The site on this bacterial CHC2 zinc finger domain-containing protein mixes aromatic rings with polar and charged side chains, spread over strands and the neighbouring loops and helices. A helical minibinder has to cover the rings without burying unpaired polar groups. All structures here are predicted, and every binding outcome comes from scoring their interfaces, not from experiment.

Target sequence: KSPIEEIIGEHVQLRNSGGGNLKGICPFHDEKSPSLSVSPPRGLYYCFGCQAGGDVTRFLRDIEHLDFSEAVERLASRANITLR

Starting binder, the first running best: SEERKEEGRKILKEIKKKAKKELKTGDPEDGFWDFMYDINKFLDEYGDDEELKELAKEDEKELAKKFKEAMEEMEND

In silico complex, binder last:
């Protein structure tokens, strides 16, 4: 169960690129080359075209226009974890 | 505070030094994600300081490009 793979995969078609890494077309800039790289073991992504990068929380904040608290809550919801 | 900012500069320097060493001696893919992990943690701690944030993003761009070039060389062999 990889939150970053699951969440990024809802917005970007990800393909295996070897070594456990995934590649896709970056949703944050207008280019058709697969410049987005994702490492599920590290929980990180980076776009070599526009330098967007970070963890899954950063991705959610940027793609859904959420603040930090909202992104954390969204992640907790997806894991079916009751907020305490 | 100037002490916190100077500590941040020192930490960023060490991150960059480690990354350059791994670029020369290690697997460039592992080195890249180790570097990205270090930068992400640095930005979590110091990202509220605009000068440190800008320095970190400049280093990120420079080193990511070098790691990408190294990874592409391995694929062409």
């Amino acid at each position: 169960k990889s939150p970053i793979e699951e969440i990024i995969g809802e917005h970007v078609q990800l393909r295996n690129s070897g070594g456990g890494n995934l590649k896709g077309i970056c949703p944050f800039h207008d280019e058709k080359s697969p410049s987005l790289s994702v490492s599920p073991p590290r929980g990180l992504y980076y776009c070599f075209g526009c330098q967007a990068g970070g963890d899954v929380t950063r991705f959610l904040r940027d793609i859904e226009h959420l603040d930090f608290s909202e992104a954390v809550e969204r992640l907790a919801s997806r894991a079916n974890i009751t907020l305490r | 505070s100037e002490e916190r900012k100077e500590e941040g500069r020192k930490i960023l320097k060490e991150i960059k030094k480690k990354a350059k060493k791994e670029l020369k001696t290690g697997d460039p893919e592992d080195g890249f994600w180790d570097f990205m992990y270090d930068i992400n943690k640095f930005l979590d701690e110091y990202g509220d300081d605009e000068e440190l944030k800008e320095l970190a993003k400049e280093d990120e761009k420079e080193l990511a490009k070098k790691f990408k070039e190294a990874m592409e060389e391995m694929e062409n062999d």

The binder meets the target with helix 2 (positions 29–44 below) and helix 3 (57–68). Residues belong to the binder unless marked as the target's.

## Trial 1

E29P and E60L replace glutamates that hydrogen-bond to target N21 and lie against target Y46, respectively. Computed binding goes down sharply, and no reliable complex is predicted. Proline may distort helix 2 and leucine removes a polar group, but their effects cannot be separated.

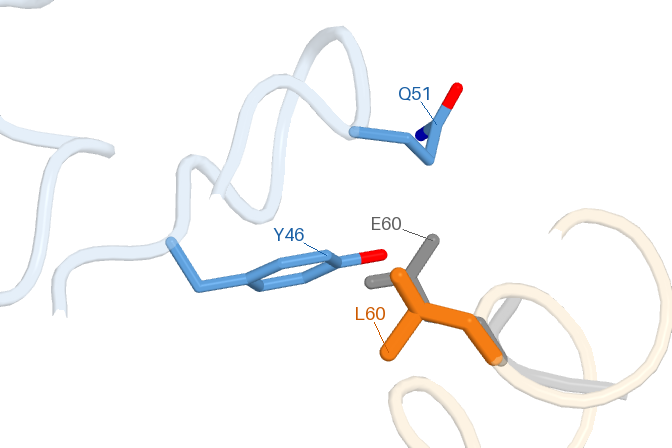
E60L near target Y46 and Q51, with the old side chain gray, the new one orange and target residues blue. The close-ups each come from a single predicted structure, whose polar contacts are dashed; only those that persist from model to model count as bonds in the text.

## Trial 2

F32I removes a ring that rests on target Y46 and F48. The variant scores far below the running best and has no dependable placement. Branched isoleucine probably cannot reproduce the broad contact between aromatic rings.

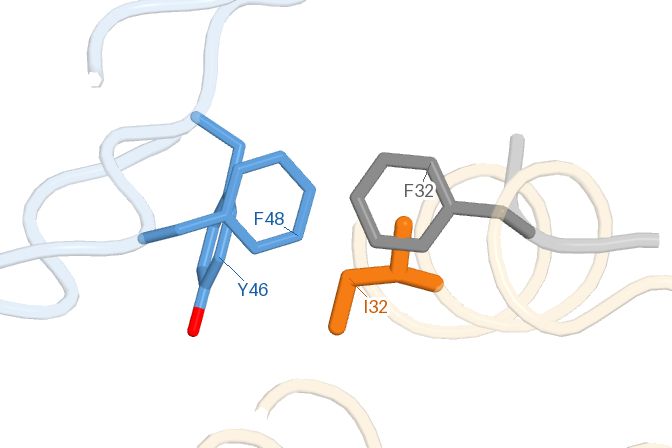
F32I beside target Y46 and F48.

## Trial 3

E29V removes the hydrogen-bond partner of target N21, and K61I replaces a lysine lying against target Q51. Computed binding is essentially unchanged, and neither mutation is kept. V29 only grazes N21, I61 still meets Q51, and K68 now lies near the like-charged target K23. The N21 bond seems dispensable, unless the mutations offset each other.

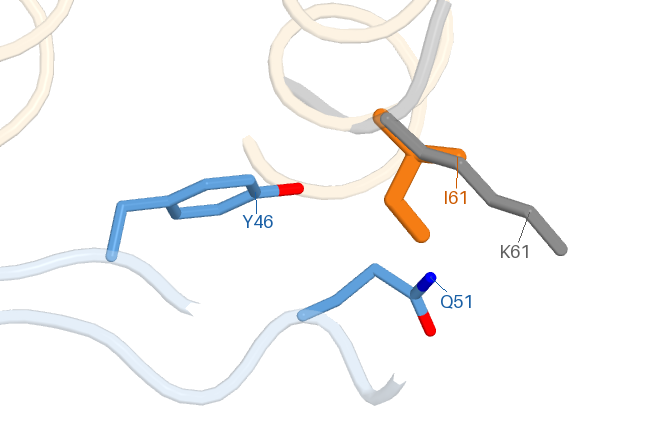
K61I with target Y46 and Q51.

## Trial 4

W33L shrinks a tryptophan that touches target S37, V38, S39, R42, L44 and Y45, while D34F removes a salt bridge to target R42. The pair scores far below the running best, with no credible binding mode. Leucine is unlikely to cover the same surface, though D34F may contribute.

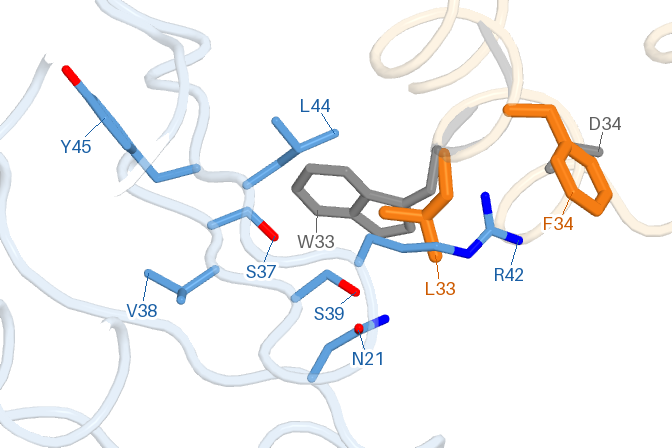
W33L and D34F, overlaid on the earlier pose, near target S37–S39, R42, L44 and Y45.

## Trial 5

A64G deletes a methyl group that sits on target Y46. Computed binding goes down steeply. G64 merely brushes target F48, W33 gains contact with Y46, and K61 leaves target Q51. The methyl probably fills a small gap, and glycine may also loosen helix 3.

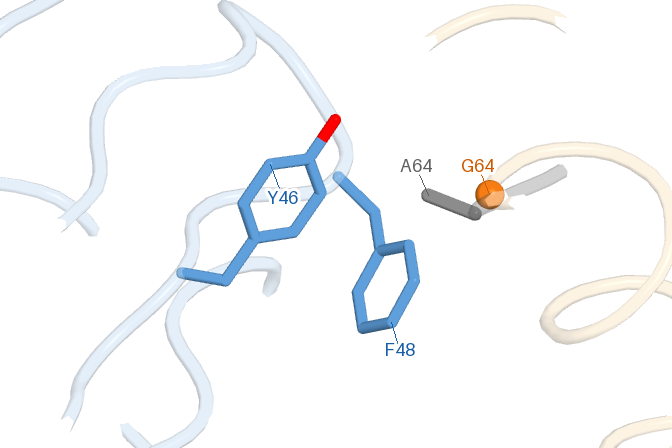
A64G next to target Y46 and F48.

## Trial 6

K41R and D44N alter two residues with no consistent target contact. Computed binding goes up, and both enter the running best. R41 remains uninvolved, N44 lightly touches target D55, and N40 gains a hydrogen bond to D55. Removing a negative charge near that aspartate plausibly helps, although neither mutation is tested alone.

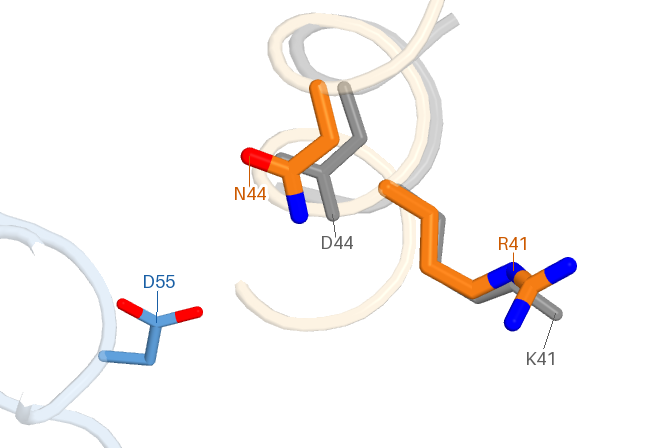
D44N and K41R, with target D55.

## Trial 7

F32Y adds a hydroxyl to the ring on target Y46 and F48. N40K replaces an asparagine that touches target L44 and hydrogen-bonds to target D55. This design scores far below the running best and lacks a reliable pose. The hydroxyl may be buried without a partner, or lysine may be too long.

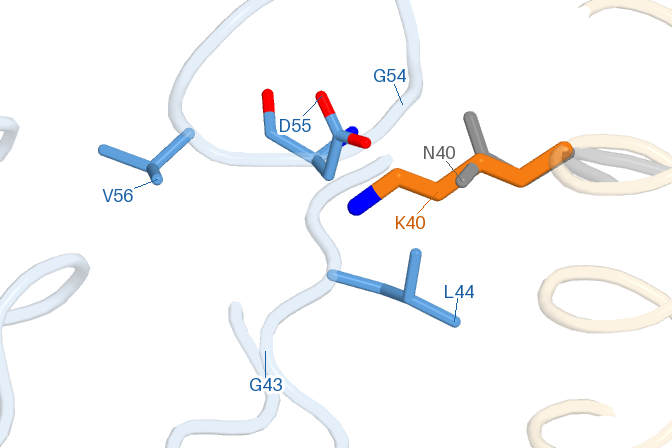
N40K, overlaid on the earlier pose, near target L44, G54 and D55.

## Trial 8

D30S changes an aspartate that just reaches target R42, and F32Y again alters the ring on target Y46 and F48. A large drop in computed binding follows, with no trustworthy complex. The recurring tyrosine is the likelier cause, but losing a charge near R42 could also matter.

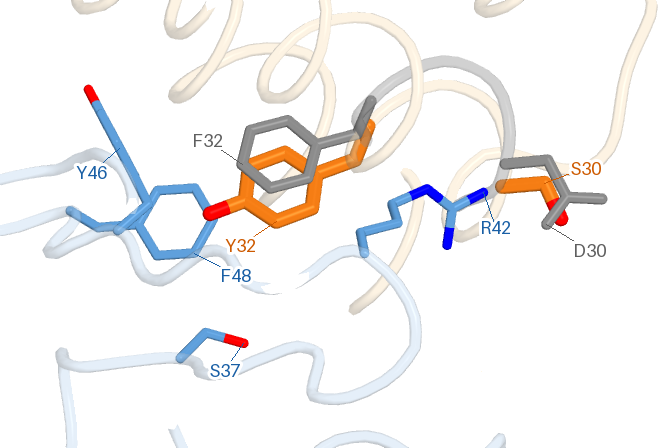
F32Y and D30S with target S37, R42, Y46 and F48.

## Trial 9

E29K reverses the charge of the residue bonded to target N21, and E60D shortens the glutamate on target Y46. Together they score below the running best. K29 skims target G18, G19 and N21, while D60 hardly reaches Y46. Since position 29 tolerated valine, lost reach at 60 is a reasonable suspect, though the new positive charge may contribute.

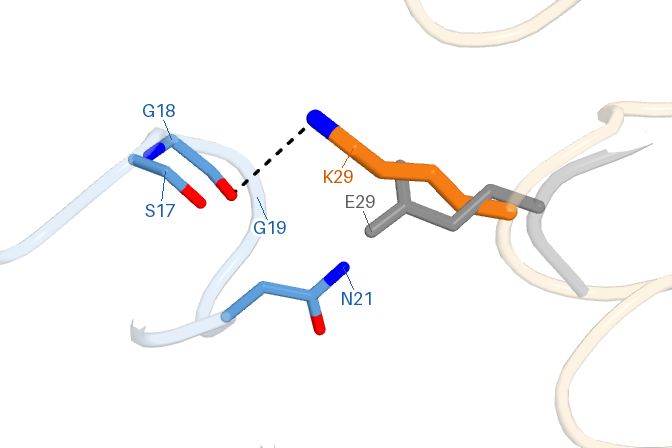
E29K near target S17, G18, G19 and N21.

## Trial 10

M36Y and A64Y put large rings at two positions that contact target Y46. Computed binding goes down heavily, and the binder finds no convincing placement. Crowding around Y46 is likely, from either ring or both.

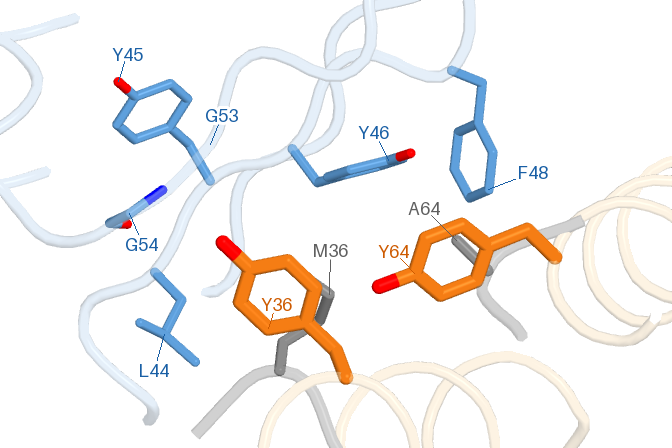
M36Y and A64Y around target Y45, Y46 and F48.

## Trial 11

Y37L replaces a ring on target L44, and E60S truncates the glutamate on target Y46. The result scores below the running best. L37 keeps its contact, whereas S60 scarcely touches Y46. This again suggests that position 60 needs length, without clearing Y37L.

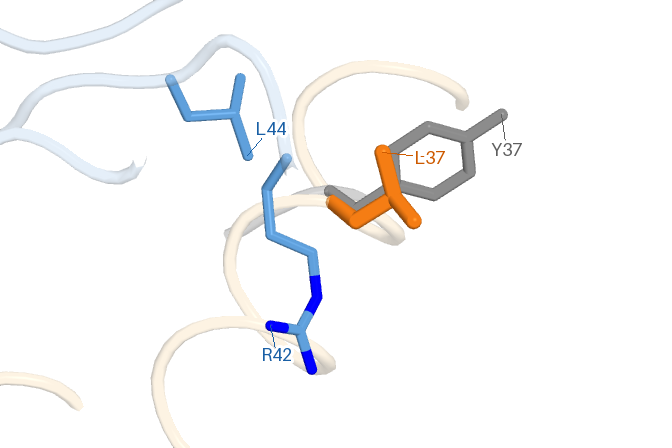
Y37L beside target R42 and L44.

## Trial 12

M36V shortens a methionine lying on target Y46. It scores above the running best and is carried forward.

V36 still meets Y46, and the surrounding contacts shift. E29 takes over from D34 in a salt bridge to target R42, N44 hydrogen-bonds to target R58, and N40 gives up target L44 and its bond to target D55 while settling against target G54. The compact valine may let helix 2 seat more favorably.

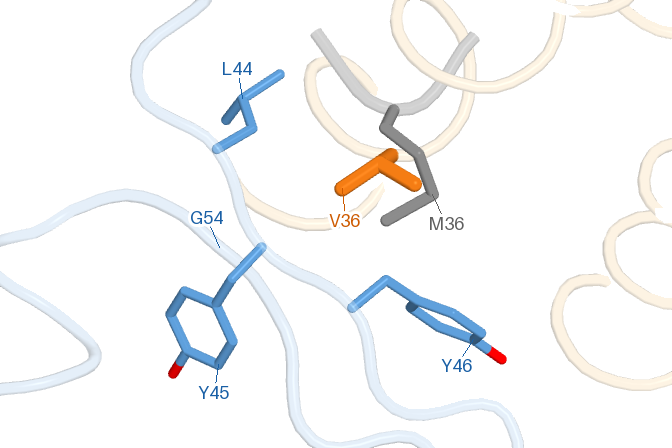
M36V with target L44, Y45, Y46 and G54.

## Trial 13

L43F changes a residue with no steady target contact. E60N replaces the glutamate that lies on target Y46 and now also hydrogen-bonds to target Q51. Computed binding goes down. F43 stays off the interface, and N60 bonds to Y46 and the Q51 backbone, but K57 loses its backbone-mediated bonds with Q51. The new bonds apparently do not make up for those lost.

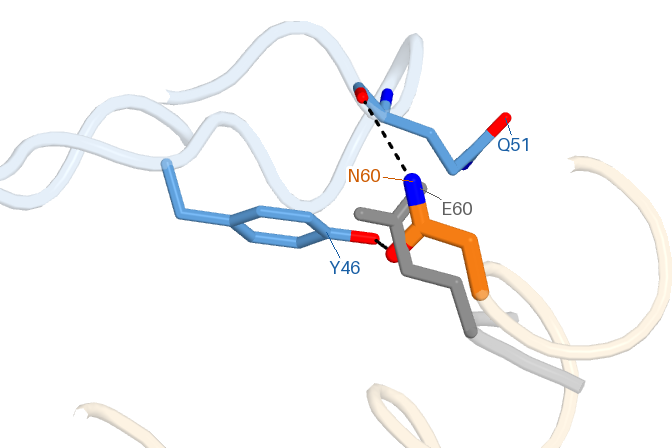
E60N near target Y46 and Q51.

## Trial 14

E60N is now made alone, replacing the glutamate against target Y46 and Q51. It too scores below the running best. N60 touches and hydrogen-bonds to Y46, but neither it nor K57 bonds to Q51, and Y37 leaves target L44. This mutation is therefore costly by itself, probably because asparagine is too short to bridge Y46 and Q51 as glutamate does.

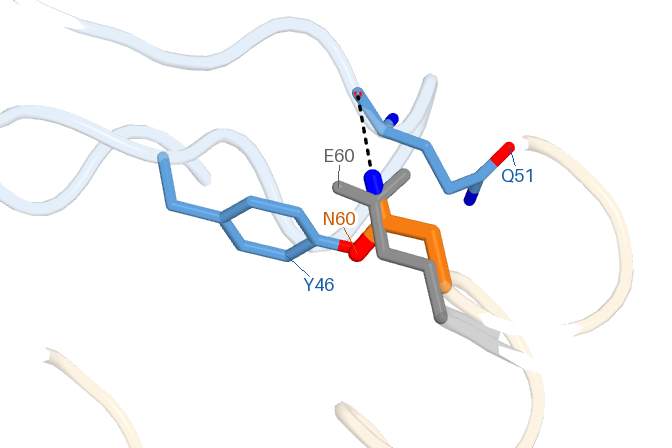
The single mutation E60N with target Y46 and Q51.

## Trial 15

F32Y, at the ring on target Y46 and F48, is paired with N40S, which shortens the residue against target G54. Computed binding goes down sharply, leaving no reliable pose. Y32 has now fared this way with three different partners, which implicates its hydroxyl without isolating it.

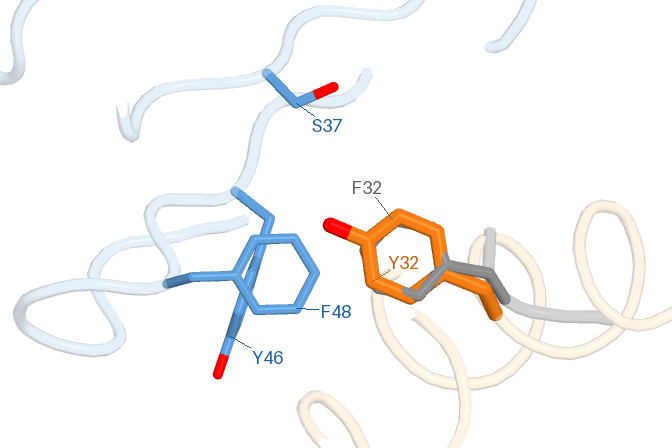
F32Y beside target S37, Y46 and F48.

## Trial 16

K61Y swaps the lysine against target Q51 for an aromatic residue. The variant scores far below the running best. Y61 still touches Q51, but hydrogen bonds to Q51 from K57 and E60 are lost. As isoleucine was tolerated here, the ring's bulk is a likelier cause than the missing charge.

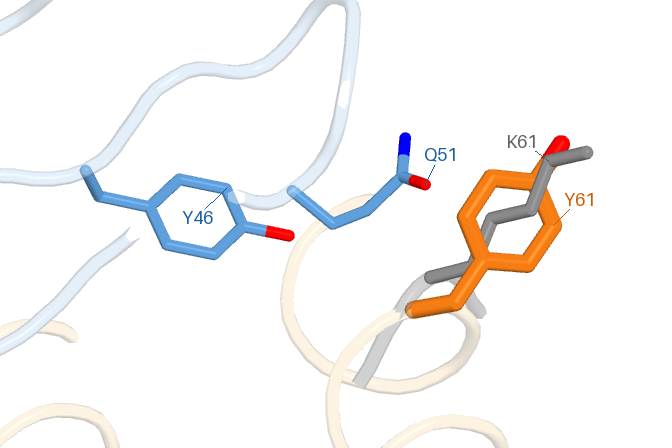
K61Y near target Y46 and Q51.

## What the predictions favor

The best design overall comes from trial 12 and carries M36V, K41R and D44N. It scores far above the start, with a confidently predicted interface.

Final binder: SEERKEEGRKILKEIKKKAKKELKTGDPEDGFWDFVYDINRFLNEYGDDEELKELAKEDEKELAKKFKEAMEEMEND

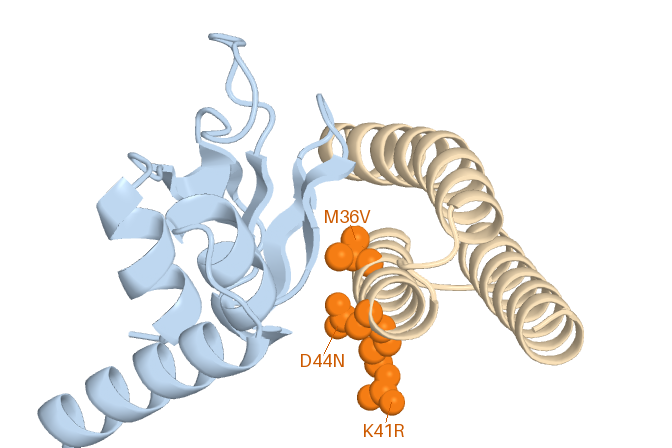
The final complex, with the target pale blue, the binder pale orange and side chains that differ from the start as orange spheres.

The predictions favor a close fit around target Y46 and F48: phenylalanine at binder position 32, compact valine at 36 and alanine at 64. They also support keeping W33 spread over the target's strands, though it was only changed alongside D34.

At the polar edges, they favor full-length E60 and a non-aromatic residue at 61, preserving the bonds from K57 and E60 to target Q51. Neutral N44, introduced with R41, appears to suit the region of target D55 and R58. E29 and D30 pair with target R42 in the final model, although position 29 looks more forgiving.

Changes to avoid are isoleucine and probably tyrosine at 32, glycine at 64, shorter side chains at 60, and tyrosine at 61 or at 36 and 64 together.